# Side-chain replacements in a nanobody against a DUF2087 domain

The surface covered by this nanobody belongs to a DUF2087 domain-containing protein. It is built mostly from helices, with adjoining loops, and mixes charged and nonpolar side chains. All structures and effects on binding described here are computed, and none has been measured.

Target sequence: MTLDFDRDRETVFEKHRRNDSMPGNSALKLLVLEELLDREFEVGEVYENDEFTRRIGEHFAEPIHLRRELVNFGYARYDNRENEYEVRTLELSEADVRANSHLERHAKDLGVLE

Starting nanobody: QVQLQESGGGLVQAGGSLRLSCAASGSTSGIISMGWYRQAPGKQRELVAVIIVDETFYADSVKGRFTISRDNAKNTVYLQMDSLRPEDTAVYYCNAKTPSFLAKPYWGQGTQVTVSS

Here is the predicted structure of the unmutated complex.
């Protein structure tokens, strides 16, 4: 039943978009970022820096911070030679979480990883 | 695995109140979302109220009448339903979810709420 999970993500996103603020809690933040990606981007597509940043800016006033977070969490890859971003995934795998020490620690604290 | 046990449903007259409870057991430390959905005969299951981490959300149809709360020590979520109307009649389902990278929803078996006029 995927309907319920998508509604939670949309619900959190709309609140934080309306308030122009990212949640402080990492789990809520991931929900907001995933909804943003689903609304504005296609997995496997490459975007020039200005276009990538502009699309985020349709929803939040400080898009450069969110752009950094999308790369840092592993949703996007940055190619500095071309100044481009590739959207890698809308959902992080266990491998993605384990590759990010902050996310891994958070997931272990929640009991979802061993 | 997470198990959800609902209680508190029943028959009540319009204008009355009920309090639903949902206790979670098993591997509960990974739950980030707990809440209530309902399904009336012939209709789609719909969100009633949910706590996502530390934020609370309500369907427009129940705002001001229903209050969701959570007792973290007991891994239990409650739905206080006041000013009940016949259109609140439905099976109420408890739902719990883990973080998106493990994205597994858990559902209770449901508890019937019937509001007579």
């Amino acid at each position: 039943m995927t309907l319920d999970f998508d509604r939670d993500r949309e619900t959190v996103f709309e609140k934080h978009r309306r308030n122009d603020s990212m949640p402080g809690n990492s789990a809520l933040k991931l929900l907001v970022l995933e909804e943003l990606l689903d609304r504005e981007f296609e997995v496997g597509e490459v975007y020039e820096n200005d276009e990538f940043t502009r699309r985020i800016g349709e929803h939040f006033a400080e898009p450069i911070h969110l752009r950094r977070e999308l790369v840092n969490f592993g949703y996007a890859r940055y190619d500095n030679r071309e100044n481009e971003y590739e959207v890698r995934t809308l959902e992080l795998s266990e491998a993605d979480v384990r590759a990010n020490s902050h996310l891994e620690r958070h997931a272990k604290d929640l009991g979802v990883l061993e | 695995q997470v198990q959800l046990q609902e209680s508190g449903g029943g028959l009540v007259q319009a204008g009355g109140s009920l309090r639903l409870s949902c206790a979670a057991s098993g591997s509960t430390s990974g739950i980030i979302s707990m809440g209530w959905y309902r399904q009336a005969p012939g209709k789609q299951r719909e969100l009633v109220a949910v706590i996502i981490v530390d934020e609370t959300f309500y369907a427009d149809s129940v705002k001001g009448r229903f209050t969701i709360s959570r007792d973290n020590a007991k891994n239990t979520v409650y739905l206080q339903m006041d000013s009940l109307r016949p259109e609140d009649t439905a099976v109420y389902y408890c739902n719990a979810k883990t973080p998106s990278f493990l994205a597994k929803p858990y559902w209770g078996q449901g508890t019937q709420v019937t509001v007579s006029s």

Residues are numbered sequentially along each chain, without an antibody numbering scheme. Every replacement is in the binder, and each variant is compared with the parent sequence, meaning the best design up to that point.

## 1. I32F + I52M

Variant I32F + I52M gives a predicted loss of affinity. It puts an aromatic ring in CDR1 and a flexible side chain in CDR2. Neither it nor the starting design has a reliable modelled orientation on the target, so the comparison is uncertain and contacts cannot explain it. Both isoleucines stay.

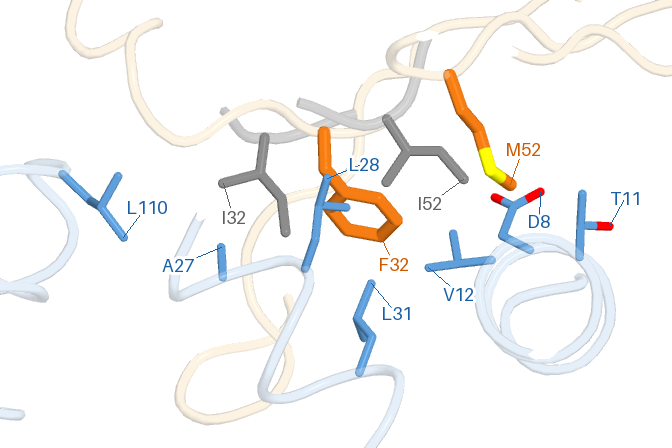
I32F + I52M near target D8, V12, L28 and L110, with old side chains in gray, new ones in orange and target residues in blue. Here and below, any dashes link polar atoms that lie close in one sampled model; some don't hold up in repeat predictions, and the text doesn't count them.

## 2. S100W + L102R

Provided S100W + L102R is present, the binder's hold on the target is predicted to tighten greatly. A well-defined complex now appears. In CDR3, W100 lies against target L30, V97, H106, A107 and L110, while R102 touches target V112 and hydrogen-bonds to its backbone. A broad indole ring suits such a largely nonpolar patch, although the two replacements are not tested separately. This variant becomes the parent sequence.

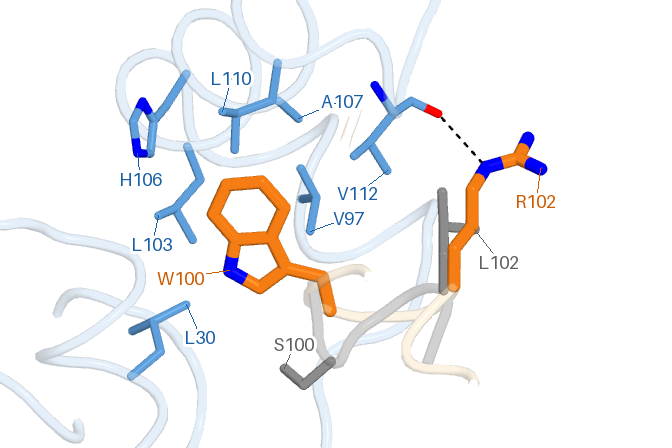
S100W + L102R with target L30, V97, H106, A107, L110 and V112.

## 3. G30L + P105I

Relative to the parent sequence, G30L + P105I seems to leave predicted complex formation about the same. Binder G30 in CDR1 makes a backbone hydrogen bond to target L110; leucine instead rests against target G111 and V112. In CDR3, isoleucine gives up the contact between proline and target F5. Gains and losses may cancel, and neither replacement is kept.

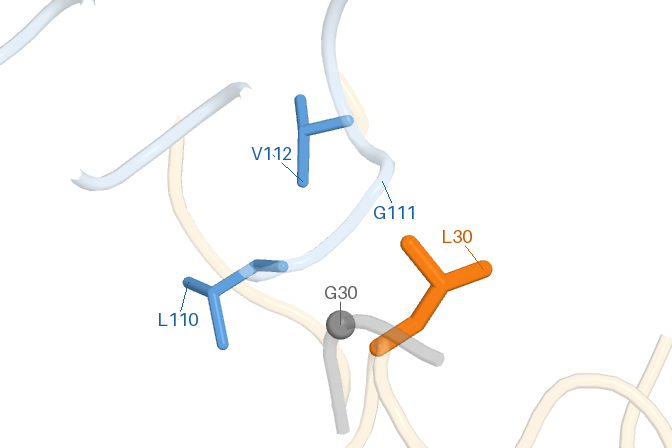
G30L beside target L110, G111 and V112.

## 4. S29R

Variant S29R leaves predicted affinity essentially level. The CDR1 serine only grazes target L110 and G111. Arginine makes fuller contact with both and hydrogen-bonds to the backbone of target K108 and D109. Such bonds compete with water and restrain a flexible side chain, which may explain the lack of net benefit. The parent sequence stands.

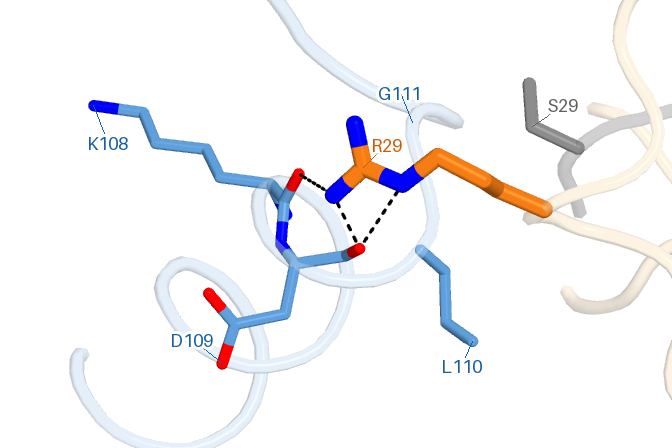
S29R beside target K108, D109, L110 and G111.

## 5. S29R + P105V

With S29R + P105V present, the binder's hold is predicted to tighten. R29 makes the same contacts as in variant 4, so the difference points to P105V, at least alongside arginine. The contacts do not explain it: V105 has no lasting partner where proline touched target F5, and binder W100 and R102 lose packing against target V97 and V112, respectively. Both replacements enter the parent sequence.

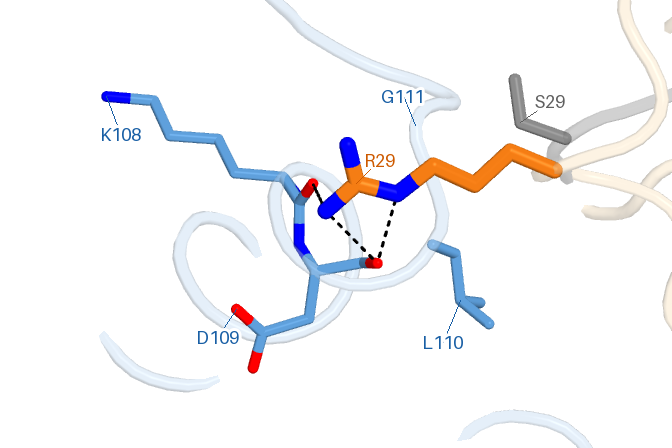
S29R with target residues K108 through G111.

## 6. D54S + R102D

Compared with the parent sequence, D54S + R102D appears to disfavor the modelled complex. CDR2 position 54 only brushes target L28 with either side chain, and neither arginine nor aspartate at 102 holds a persistent contact here. Binder I52 loses contact with target L28, but the replaced residues themselves offer no clear explanation. The variant is set aside.

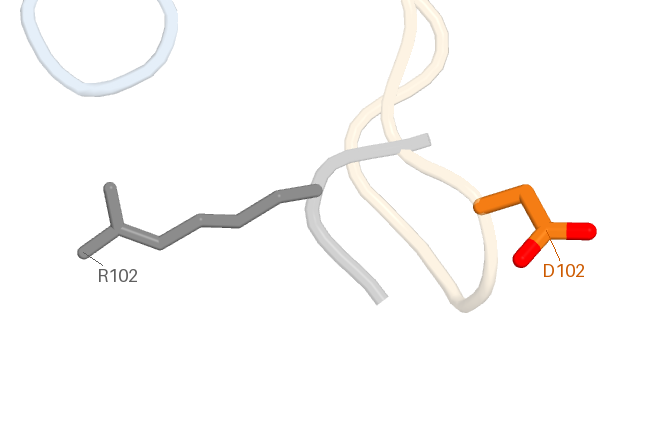
R102D, with the old binder laid onto the new pose and no target residue near enough to draw.

## 7. F57L + W100F

Variant F57L + W100F gives a large predicted loss of affinity. F57 in CDR2 spans target T11, V12 and K15, whereas leucine reaches only T11. Phenylalanine at 100 retains target L30, H106 and A107 and adds V112, but loses A27 and L110. Smaller side chains probably cover these surfaces less well, and a new hydrogen bond from binder Y37 to target D8 does not compensate. Neither replacement is kept.

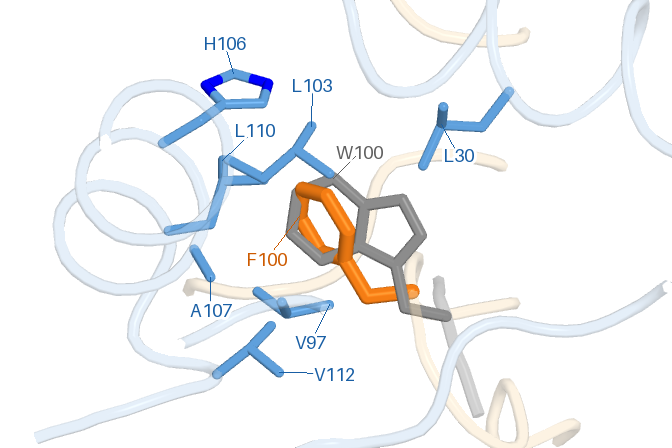
W100F among target L30, H106, A107, L110 and V112.

## 8. P99F + F101M

When P99F + F101M is present, the binder's hold is expected to loosen. CDR3 position 99 moves from target V112 to A27 and L31. F101 lies on target S93, E94, V97 and V112; methionine keeps S93 and E94 and adds L113. Binder W100 shifts toward target V112 and away from A27 and L110, suggesting a rearranged loop. The parent sequence is unchanged.

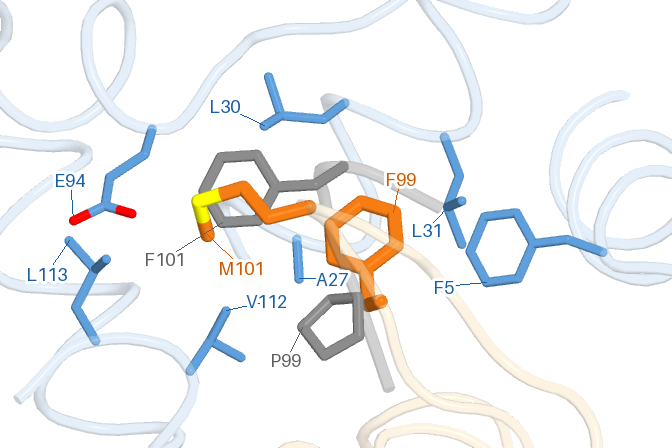
P99F + F101M near target A27, L31, E94, V112 and L113.

## 9. F101M

Relative to the parent sequence, F101M alone also seems to disfavor the modelled complex. Methionine keeps the partners of phenylalanine and adds target L113, yet neighboring W100 loses target H106, A107 and L110. The rigid ring may therefore help position the tryptophan as well as make its own contacts. F101 stays.

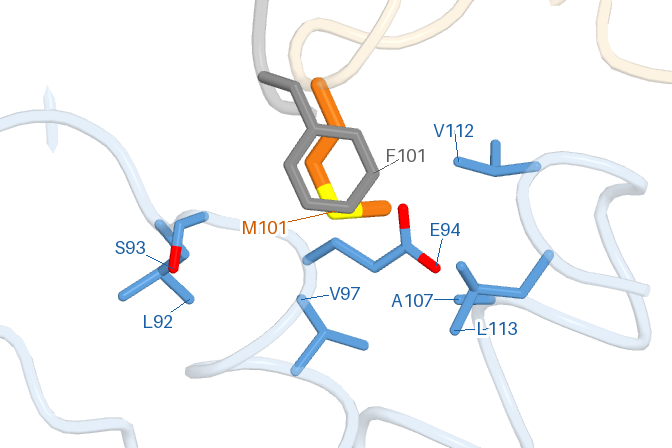
F101M among target S93, E94, V97, V112 and L113.

## 10. F57D + F101K

Variant F57D + F101K brings a steep fall in predicted affinity. D57 touches only target T11, and K101 leaves the phenylalanine's site to graze target E91. The binder shifts, its K97 reaching target D4 while W100 loses target A27 and H106. Charged groups are costly to strip of water and are probably poor substitutes for rings at these sites. Both are discarded.

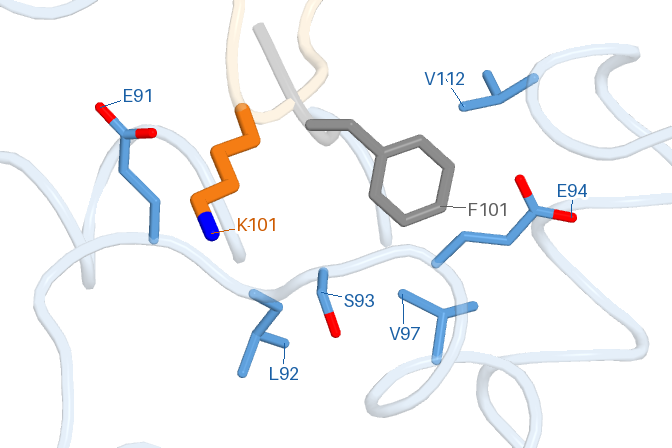
F101K near target E91, S93, E94, V97 and V112.

## 11. E55K + F57Y

Provided E55K + F57Y is present, the binder's hold is predicted to loosen. E55 in CDR2 forms a salt bridge with target K15 and a hydrogen bond with H16; lysine retains only the contact with target L28. Y57 preserves the ring's packing and makes its own hydrogen bond to target H16. The lost charge pair is the likelier cause, though it is not isolated. The parent sequence stands.

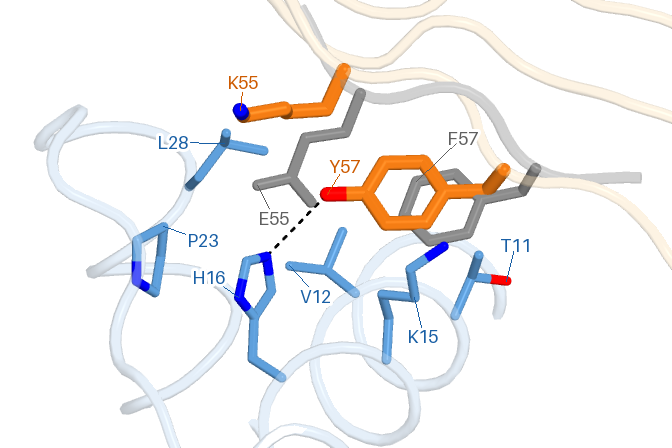
E55K + F57Y with target T11, V12, K15, H16 and L28.

## 12. F57E + F101S

Against the parent sequence, F57E + F101S appears to disfavor the modelled complex strongly. With an acid and a small polar group in place of the rings, the binder no longer has a reliable orientation, so new contacts cannot be assigned. As in variant 10, the result suggests that at least one ring is important. Both phenylalanines are retained.

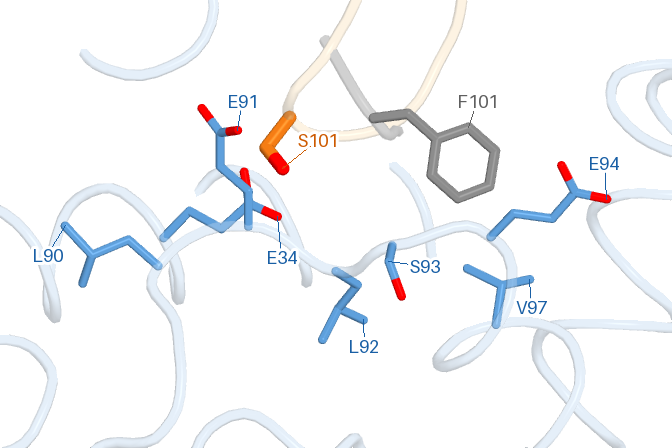
F101S laid onto the earlier design's pose, near target S93, E94 and V97.

## 13. V53F + P99W

Variant V53F + P99W gives a large predicted loss of affinity. V53 in CDR2 touches target N25 and L28, and phenylalanine adds A27 and L110. W99 leaves target V112 for A27, L30 and L31, while binder W100 loses target L110. The added rings may crowd the patch that W100 already occupies, so more contact need not mean a better fit. Neither is carried forward.

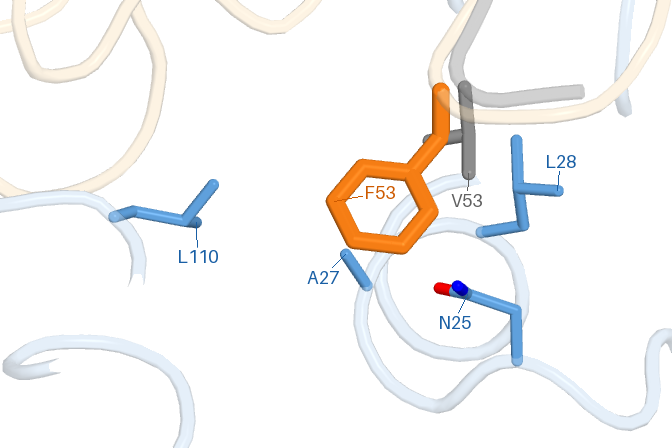
V53F beside target N25, A27, L28 and L110.

## 14. R29F

With R29F present, the binder's hold is expected to loosen. Phenylalanine lies against target G111, L113 and E114, but its ring cannot donate the hydrogen bonds that arginine makes to the backbone of target K108 and D109. Since arginine and serine are about equal in variant 4, a poorly suited ring may matter as much as the missing bonds. R29 stays.

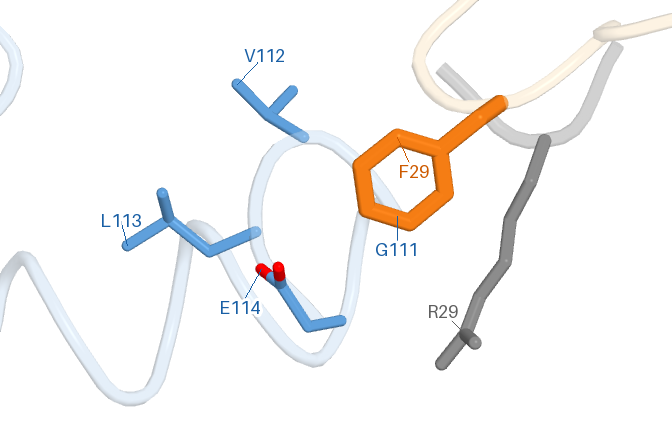
R29F near target G111, V112, L113 and E114, with the old binder laid onto the new pose.

## 15. I52P

Relative to the parent sequence, I52P seems to disfavor the modelled complex strongly. Both residues touch target D8, V12 and L28, so the contacts do not account for the result. Proline restricts the backbone and lacks an amide hydrogen, and may strain the start of CDR2. Isoleucine is retained.

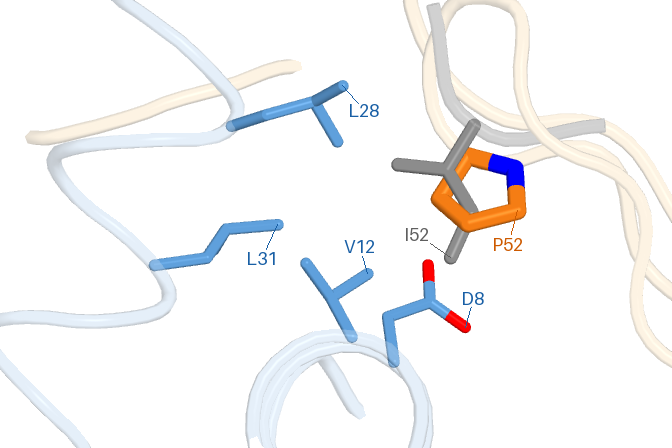
I52P among target D8, V12, L28 and L31.

## 16. R29Y + S33G

Variant R29Y + S33G produces a large drop in predicted affinity. Tyrosine touches only target G111, giving up the arginine's backbone hydrogen bonds. Glycine removes the CDR1 hydroxyl that bonds to target D8, although binder Y37 now bonds there instead. A ring at 29 and a more flexible backbone at 33 may both contribute. The variant is dropped.

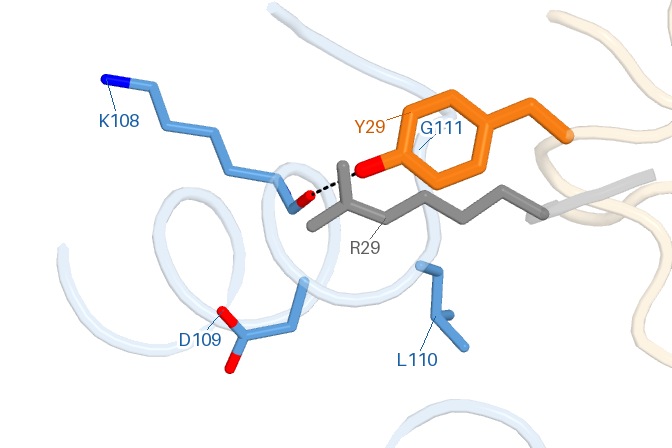
R29Y beside target K108, D109, L110 and G111.

## 17. G30S + S33E

Provided G30S + S33E is present, the binder's hold is predicted to stay about the same. S30 preserves the backbone hydrogen bond to target L110. E33 trades the hydrogen bond to target D8 for a nearby like charge, which would ordinarily be unfavorable. Binder A103 gains contact with target F5, but the tolerance is not clearly explained. The parent sequence stands.

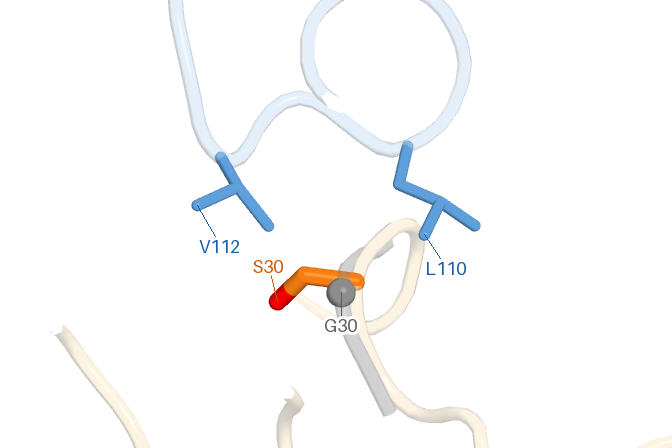
G30S beside target L110 and V112.

## 18. E55D

Compared with the parent sequence, E55D appears to disfavor the modelled complex strongly. Aspartate keeps the salt bridge to target K15 and the hydrogen bond to H16, but no longer packs against H16. Binder I52 also loses target L28, and W100 loses target H106. An acid shorter by one methylene may reach its partners only by pulling the binder out of position. E55 stays.

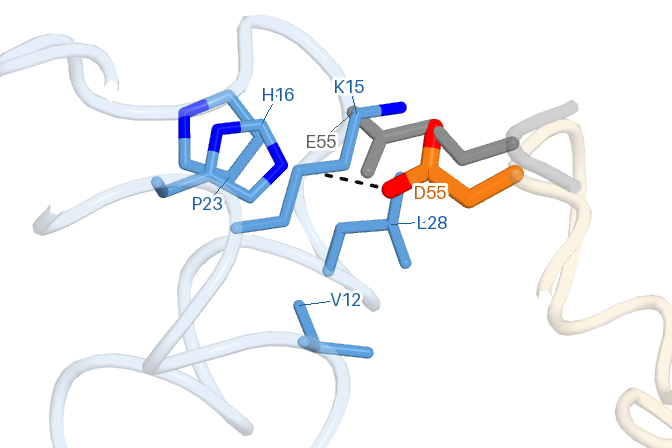
E55D with target V12, K15, H16 and L28.

## 19. G30M

Variant G30M gives a predicted gain in affinity. Methionine keeps the backbone hydrogen bond to target L110 and adds packing against G111 and V112. Binder R102 regains contact with target V112, while R29 loses G111. Leucine reaches the same target residues in variant 3 but lacks the hydrogen bond, so the advantage may lie in having both, although that variant differs elsewhere too. G30M is carried forward.

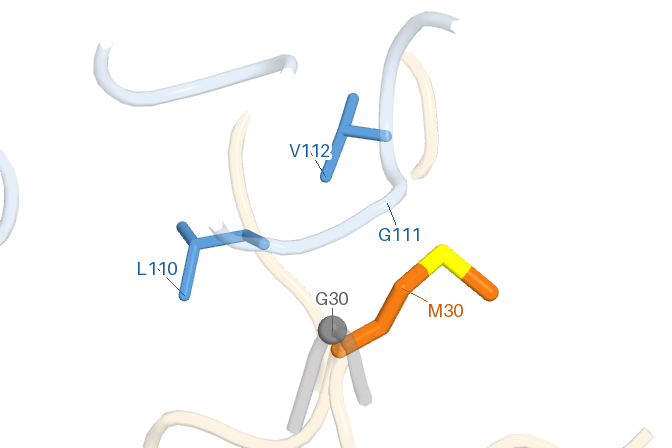
G30M against target L110, G111 and V112.

## The resulting design

Variant 19 is the best overall. It carries S29R + G30M + S100W + L102R + P105V, has a confidently modelled interface and is predicted to bind far better than the starting design.

Final nanobody: QVQLQESGGGLVQAGGSLRLSCAASGSTRMIISMGWYRQAPGKQRELVAVIIVDETFYADSVKGRFTISRDNAKNTVYLQMDSLRPEDTAVYYCNAKTPWFRAKVYWGQGTQVTVSS

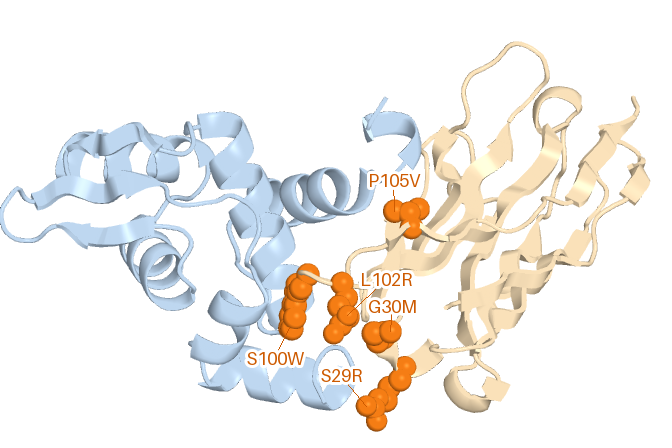
The final complex, with the target in pale blue, the binder in pale orange and side chains that differ from the start as orange spheres.

## What this target wants from a binder

The predictions favor large aromatic side chains in CDR3: W100 against target A27, L30, L103, H106 and A107, and F101 against target E94, V97 and V112. In CDR2 they favor a ring at 57 over target T11, V12 and K15, isoleucine at 52, and glutamate at 55, with the charge and reach to engage target K15 and H16.

Around target D109 to V112, they favor methionine at 30, with backbone hydrogen bonds from that residue and from arginines at 29 and 102. Evidence for the arginines individually is weaker, and valine at 105 helps without a clear contact. Binder S33 and K97 meet target D8, though the serine appears replaceable.

The predictions argue against proline at 52, a shorter acid at 55, rings at 29 and methionine at 101. Paired replacements also caution against smaller or charged residues at the aromatic positions, lysine at 55, and added bulk at 53 and 99.